Recognition of MoaD by a nanobody

MoaD is the small, sulfur-carrying subunit of molybdopterin synthase. Here it is the target of a nanobody, a single antibody domain with three binding loops, CDR1 to CDR3.

Target sequence: MTKIHIPTPLRQYTGKQADVQVKGGTVGDALSDLTVKHPDLRRHLYTEEGKLRSFVNVYLNDDDVRYLQKEATAIKDGDSISIVPSIAGGGN

Starting nanobody: QLQLVESGGGLVQAGGSMRLSCAASRNVDGYLMGWHRQAPGKQRELVAKIWVDLTDYADSVKGRFTISRDNTKNTVYLQMNSLKVEDTAVYYCAALEDTDYWDYWGQGTQVTVSS

Predicted structure:
């Protein structure tokens, strides 16, 4: 199992859970499992075309997956994934 | 695909208030939404942005302007209070879907603040 840390504004969609346990072999699988468990998250993470929103950053442990294999980045039991929106500091 | 239409602009005296509306042609609940403005002879600048319930503002409008959204109406608002002549500009609504820059733009609405 892998843990996904949910950013505060999205916790209203996870029953106020800060962390959600998920399954999967890749980051993409883990995010898919998250949105199956909590469907209201999907529109906040993905476009209607199923692409991850560009302002939604995903970290595996401490590494931004954009500099790894993106959603294809492999994961293992005990890994931590963090969802981090890049909006709070970007506009002032 | 996504169309944005601003409304609510016009003429207002300094110290006054005005609310701009941005009607989206479909649900924008997951989008990062923003208001930009362009004064004559100046570069377009971001004024405010909102994602979910997170907001951020340009320093020049902080404490005077409030961005909000009503997802039941697919509408984003900009409440502008304590208006100054330097707030005179064309105001644009924008939405970010999945690029490094704003993907969708409205046509703009003129706000003119008279002294």
């Amino acid at each position: 199992m892998t843990k996904i840390h949910i950013p505060t504004p999205l916790r209203q969609y996870t029953g106020k859970q800060a962390d959600v346990q998920v399954k999967g072999g890749t980051v993409g699988d883990a995010l898919s499992d998250l949105t199956v468990k909590h469907p209201d998250l999907r529109r906040h993470l993905y476009t209607e075309e199923g692409k991850l929103r560009s302002f939604v950053n995903v970290y595996l442990n401490d590494d931004d997956v954009r500099y790894l294999q993106k959603e294809a980045t492999a994961i293992k039991d005990g890994d931590s994934i963090s969802i981090v929106p890049s909006i709070a500091g970007g506009g002032n | 695909q996504l169309q944005l239409v601003e409304s609510g602009g016009g003429l207002v005296q300094a110290g006054g208030s005005m609310r701009l509306s941005c009607a989206a042609s479909r649900n924008v609940d997951g989008y990062l939404m923003g208001w930009h403005r362009q004064a004559p002879g100046k570069q377009r600048e971001l004024v405010a942005k909102i994602w979910v319930d997170l907001t951020d503002y340009a320093d020049s409008v902080k404490g005077r302007f409030t961005i909000s959204r009503d997802n039941t109406k697919n509408t984003v608002y900009l409440q502008m209070n304590s208006l100054k002549v330097e707030d005179t500009a064309v105001y644009y609504c924008a939405a970010l879907e999945d690029t490094d820059y704003w993907d969708y733009w409205g046509q703009g609405t003129q706000v003119t603040v008279s002294s």

The site combines a hydrophobic patch, formed by target residues P9, L10, F55, P85 and I87, with a polar stretch that includes R43, H44, T47, E48, E49, K51, R53 and S54. Numbering is sequential along each chain and follows no antibody scheme. Every structure and outcome described here is computed, and none comes from a laboratory measurement. Each design makes substitutions in the best binder so far, called the reference, which is initially the starting nanobody.

The first design is Y31L+D98E. In CDR1, Y31 lies against target E48 and R53 and hydrogen-bonds to E48, while D98 in CDR3 touches target T47 and forms a salt bridge with K51. All told, the variant is predicted to bind about as well, and the reference stays. The leucine only grazes the target, and the glutamate trades the salt bridge for a place near the like charge of target E49. The lost interactions may therefore contribute little.

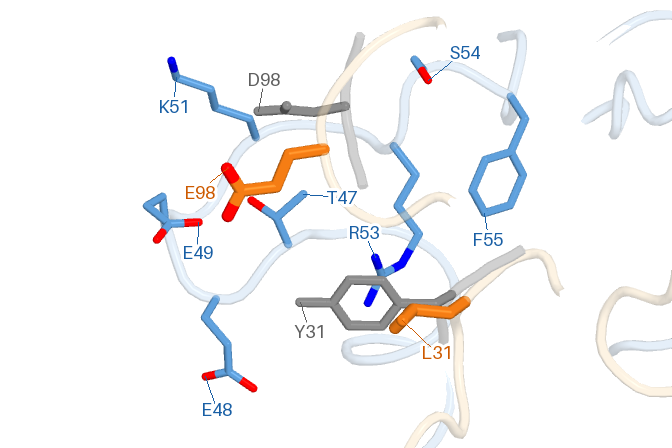
Y31L+D98E near target E48, E49, K51 and R53, with old side chains gray, new ones orange and target residues blue. Dashes in these pictures mark polar contacts in a single prediction; the discussion ignores those that don't recur across predictions.

E97Y replaces a CDR3 glutamate that rests on target T47, close to the acidic E48 and E49. The modelled interface binds worse. The tyrosine hydrogen-bonds to target E49 and the E48 backbone, but binder D98 loses its salt bridge. Relieving charge repulsion would normally help, and the contacts do not clearly explain the result.

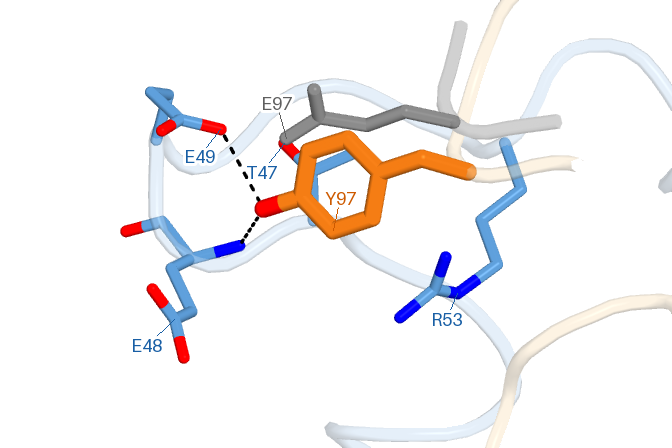
E97Y beside target T47, E48, E49 and R53.

L96I alters a CDR3 leucine that sits against target F55. Compared with the reference, the computed outcome is positive for binding, and this design becomes the new reference. Isoleucine keeps the contact, while the backbone of binder E97 gains a hydrogen bond to target R53 and binder R26 loses its salt bridge to target E48. Branching closer to the backbone may help settle the loop.

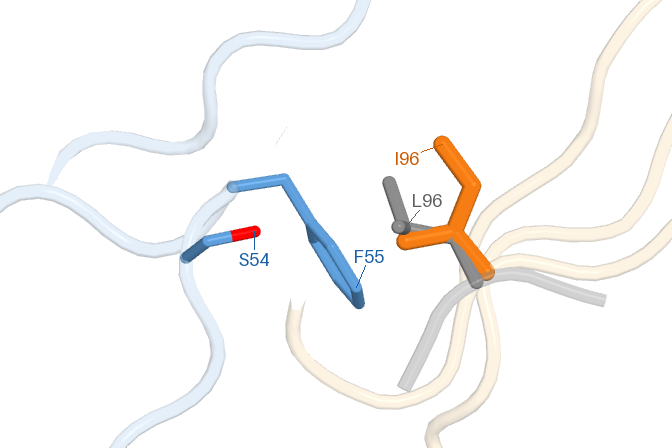
L96I beside target S54 and F55.

In G30I+K49S, the CDR1 glycine has a backbone hydrogen bond to target R53, and the CDR2 lysine lies along target I87 and bonds to its backbone. The pair is predicted to be a setback. Isoleucine meets target R43 and R53 but lacks the glycine's bond, whereas serine keeps the bond to I87 but lacks the lysine's packing. Either loss could be responsible.

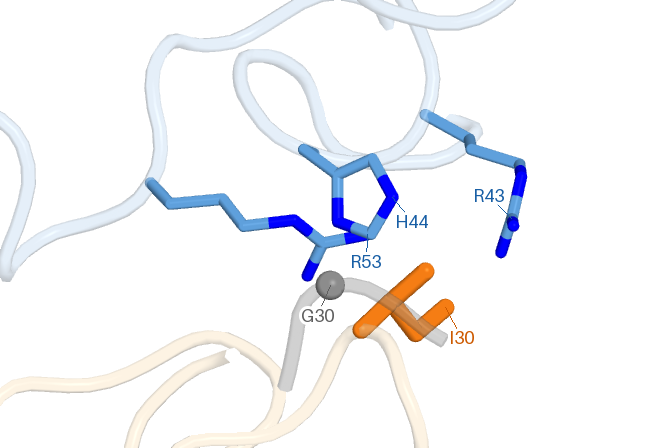
G30I among target R43, H44 and R53.

W102L replaces a CDR3 tryptophan that only brushes target N92. The change seems to do little to predicted binding and is not kept. Leucine finds no steady partner, and although contacts shift elsewhere, the large ring appears dispensable for recognition.

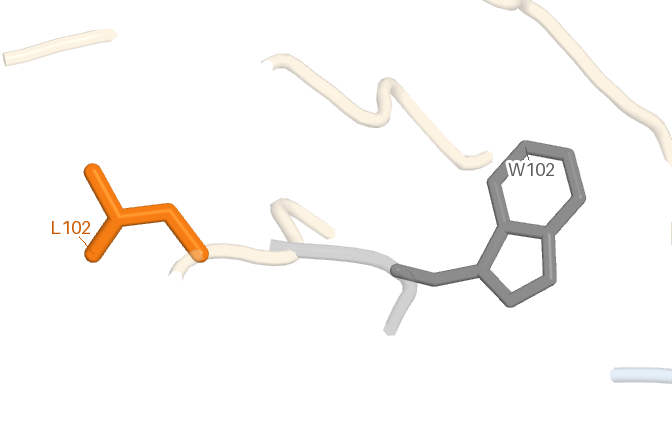
W102L, with the old binder laid onto the new pose and no target residue near enough to draw.

D53N removes a charge from CDR2, at a position in faint contact with target P9 and Q12. Predicted binding remains comparable, so the reference stands. Asparagine is just as peripheral, which suggests that the charge matters little here.

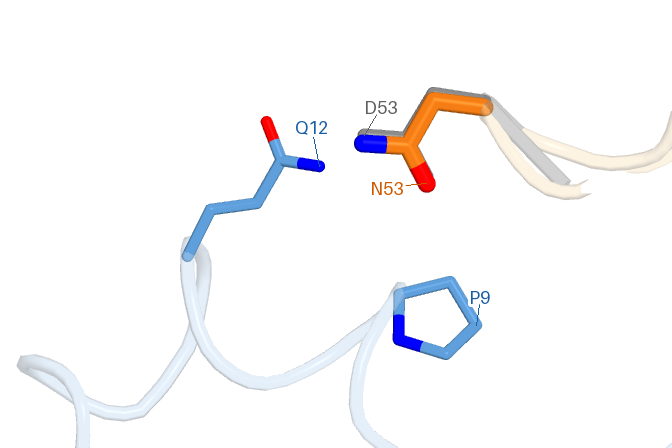
D53N near target P9 and Q12.

G30Y changes only the glycine whose backbone bonds to target R53. Overall, the variant is expected to bind more weakly. Tyrosine leans on target R43 and H44, but the backbone bond disappears, along with the salt bridge from binder D29 to target R43. The ring probably displaces this part of CDR1.

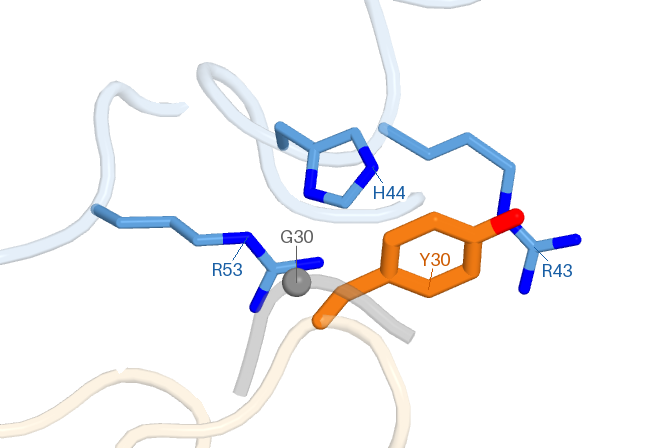
G30Y among target R43, H44 and R53.

K49Y puts an aromatic ring in place of the lysine that touches and hydrogen-bonds to target I87. The modelled interface binds far worse. The binder can no longer be placed with confidence, so no new contacts can be assigned. A rigid ring may be unable to fit where the slender, flexible lysine does.

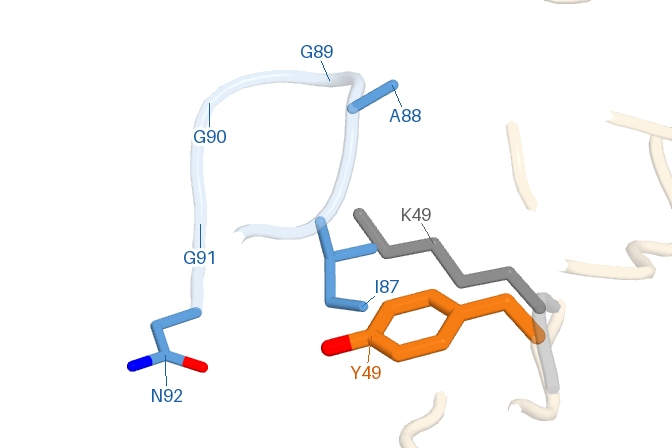
K49Y beside the target segment from I87 to N92.

D98G removes the CDR3 side chain that contacts target T47 and pairs with K51. The computed effect on binding is positive, and the substitution joins L96I in the reference. Glycine hydrogen-bonds to target S54, including a link from backbone to backbone, and binder D100 also gains a bond to that serine. Glycine's small size and flexibility plausibly let the loop approach closely enough to more than repay the lost salt bridge.

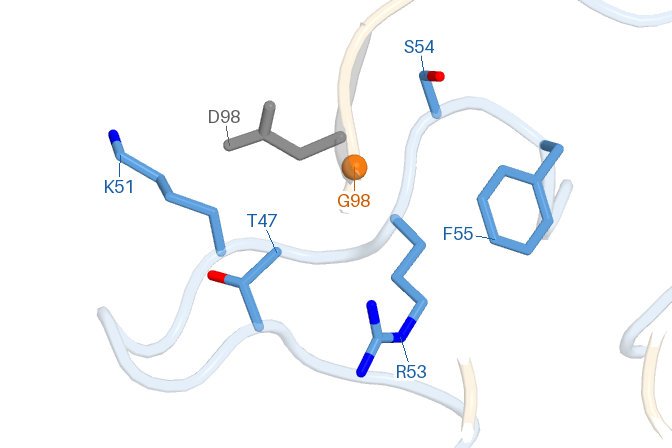
D98G near target T47, K51 and S54.

I96M+G98D replaces the isoleucine against target F55 and the glycine bonded to target S54. This is likely a setback for predicted binding. Methionine still meets F55, and aspartate recovers the salt bridge to target K51, but the backbone-to-backbone link and the bond from binder D100 to target S54 are lost. This fits a preference for glycine, although methionine may share the blame.

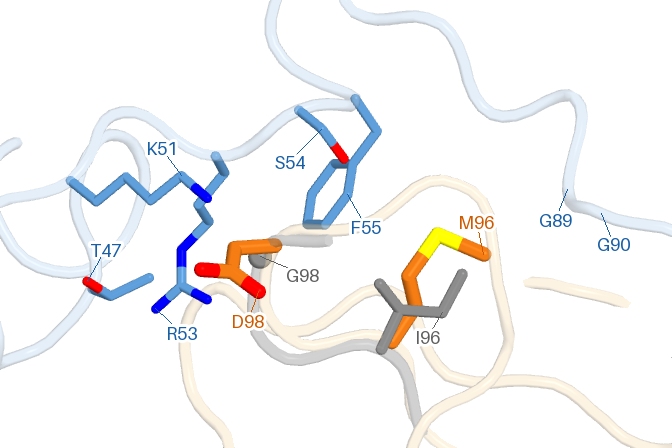
I96M+G98D near target T47, K51, S54 and F55.

G30D+G98S gives side chains to the glycines whose backbones engage target R53 and S54. The change seems to hurt predicted binding severely. Aspartate keeps the bond to R53, bonds to target H44 and pairs with target R43, though binder D29 loses its own bridge to that arginine. Serine scarcely reaches S54, and binder E97 loses its backbone bond to R53. A loosened CDR3 is a plausible cause, but the two effects cannot be separated.

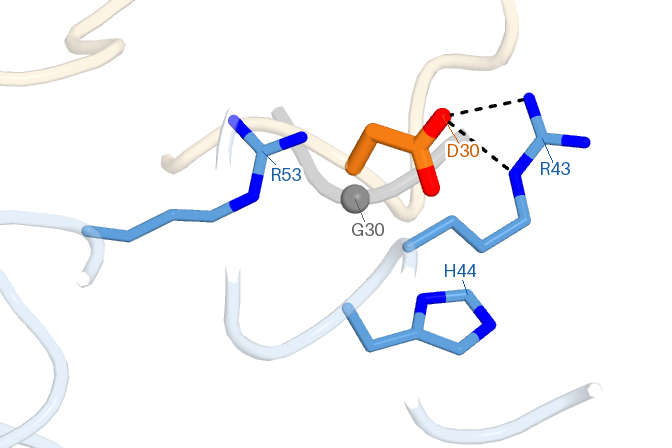
G30D among target R43, H44 and R53.

G30E+I96F alters the glycine bonded to target R53 and the isoleucine touching target F55. Modelled binding deteriorates. Glutamate forms a salt bridge with target R43, and phenylalanine contacts target F55 and G91, but the glycine's bond is gone and binder T99 and D100 lose theirs to target S54. The added bulk may push both loops out of position.

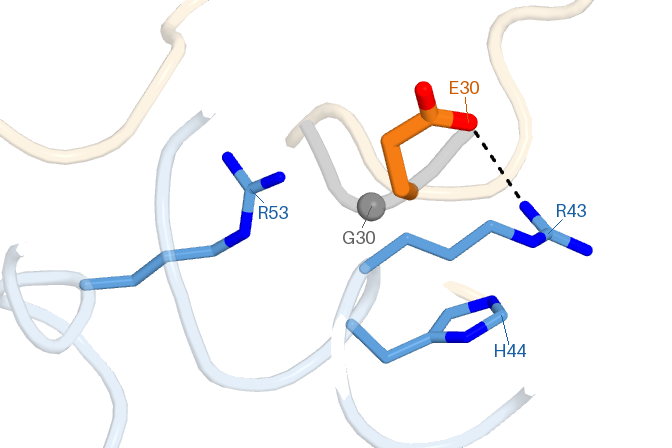
G30E among target R43, H44 and R53.

Y31E replaces a tyrosine that, in the present reference, only skims target R53 and F55. On balance, the variant is predicted to bind more weakly. Glutamate gains a salt bridge to R53, so the contacts alone do not explain the decline. One possibility is that the pairing fails to repay the cost of stripping water from the charges.

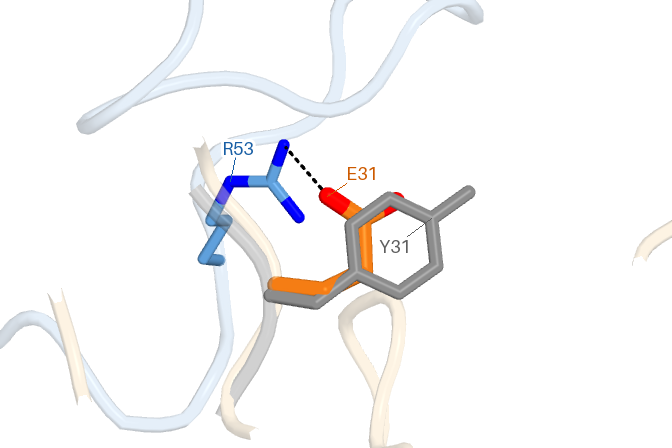
Y31E beside target R53.

Y101I exchanges a CDR3 tyrosine in marginal contact with target N92. The modelled interface binds much as before, and the reference is unchanged. Isoleucine makes no lasting contact, consistent with a position at the fringe of the site.

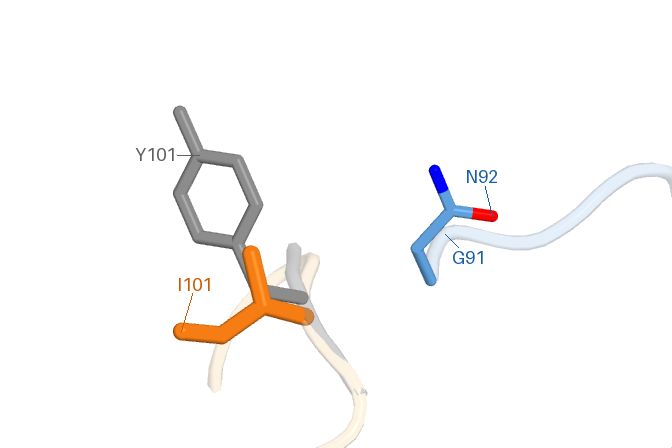
Y101I near target G91 and N92.

E97W+T99Q acts on CDR3, where E97 sits near target E49 and bonds through its backbone to target R53, and the T99 backbone bonds to target S54. The computed outcome is strongly negative for binding. Tryptophan retains the bond to R53 and glutamine finds E49, but binder positions 98 and 99 both lose their hold on S54. Disruption of that backbone fit is the likely cause, whichever substitution produces it.

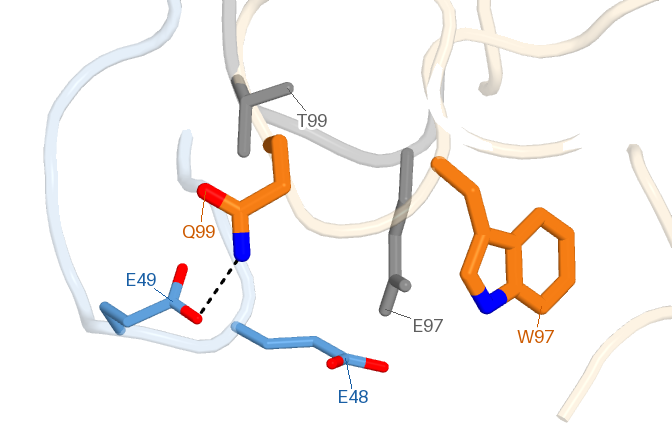
E97W+T99Q near target E48 and E49, with the old binder laid onto the new pose.

D53T+T99D changes the CDR2 aspartate that grazes target P9 and the threonine whose backbone bonds to target S54. The pair is predicted to be an improvement, and both substitutions enter the reference. Binder T53 remains peripheral, while D99 preserves the backbone bond and adds a salt bridge to target K51. Reaching that lysine without giving up S54 could explain the gain, though neither substitution is tested alone.

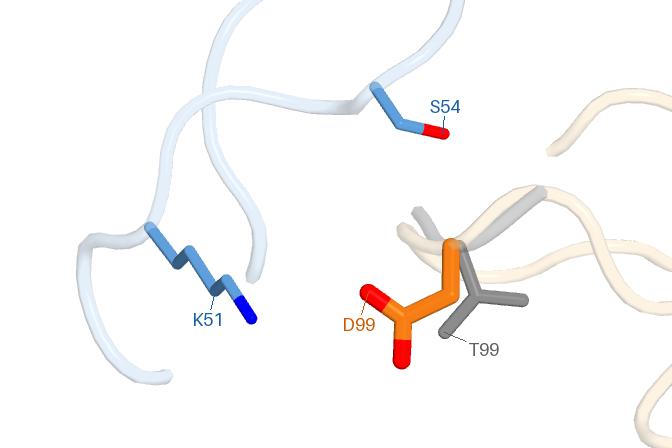
T99D beside target K51 and S54.

G30L+V52I enlarges the glycine bonded to target R53 and a CDR2 valine resting on target P9. The change appears to hurt modelled binding. Leucine contacts target R43 and H44, and isoleucine extends to target L10 and H44. However, the glycine's bond, the salt bridge of binder D29 and the contact of binder W51 with target I87 all disappear, which suggests crowding.

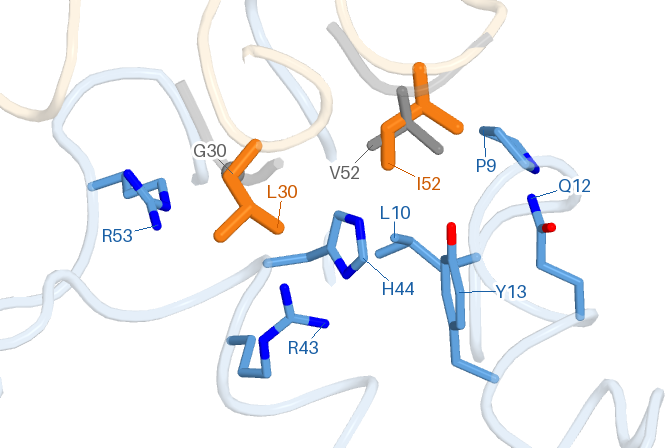
G30L+V52I near target P9, L10, R43, H44 and R53.

L32I+D56M replaces a CDR1 leucine lying against target F55 and I87 and a CDR2 aspartate touching target A88. Predicted binding improves, and this design becomes the reference. Both new residues keep the same partners, so the contacts offer no clear explanation. Methionine may suit the nonpolar alanine better than a carboxylate does, or isoleucine may fit its patch more closely.

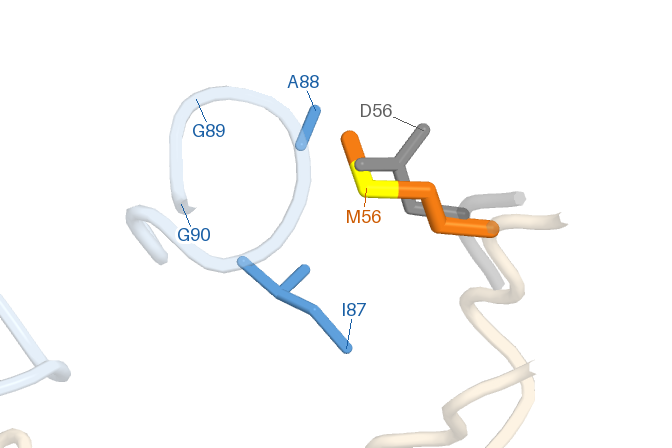
D56M beside target I87, A88, G89 and G90.

The best design overall is thus L32I+D53T+D56M+L96I+D98G+T99D. It is predicted to bind far better than the starting nanobody, and its interface is modelled with confidence.

Final nanobody: QLQLVESGGGLVQAGGSMRLSCAASRNVDGYIMGWHRQAPGKQRELVAKIWVTLTMYADSVKGRFTISRDNTKNTVYLQMNSLKVEDTAVYYCAAIEGDDYWDYWGQGTQVTVSS

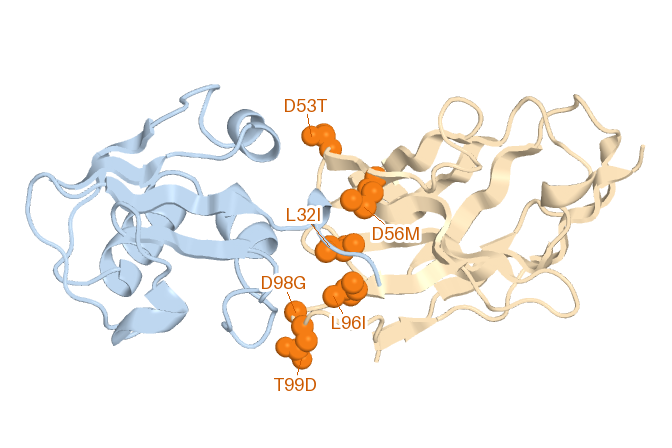
The final complex, with the target pale blue, the binder pale orange and the side chains that differ from the start as orange spheres.

The predictions favor a binder that covers MoaD's hydrophobic patch with nonpolar side chains. Binder W51, never varied here, is central, touching target P9, L10, F55, V56, P85 and I87. Around it lie the binder's aliphatic I32, V52, L54 and I96, with M56 against target A88. Isoleucine is preferred to leucine at binder position 96, and lysine is the favored residue at 49, where it offers target I87 both packing and a hydrogen bond.

Along the polar stretch, the predictions favor a close approach by the binder's backbone. Binder G30 and E97 bond in this way to target R53, and G98 and D100 to target S54, with salt bridges from binder R26 to target E48 and from binder D29 to target R43 alongside. Aspartate is compatible with binder position 99, although its bridge to target K51 is not evident in the final interface. Binder positions 53, 101 and 102 appear tolerant of change.

The changes to avoid, on these predictions, are a side chain at binder position 30 or 98, tyrosine at 49, glutamate at 31 and an aromatic ring at 97, though some of this evidence comes from paired substitutions. At this site, a new salt bridge or extra packing is not expected to pay if it costs the backbone its hydrogen bonds to target R53 and S54.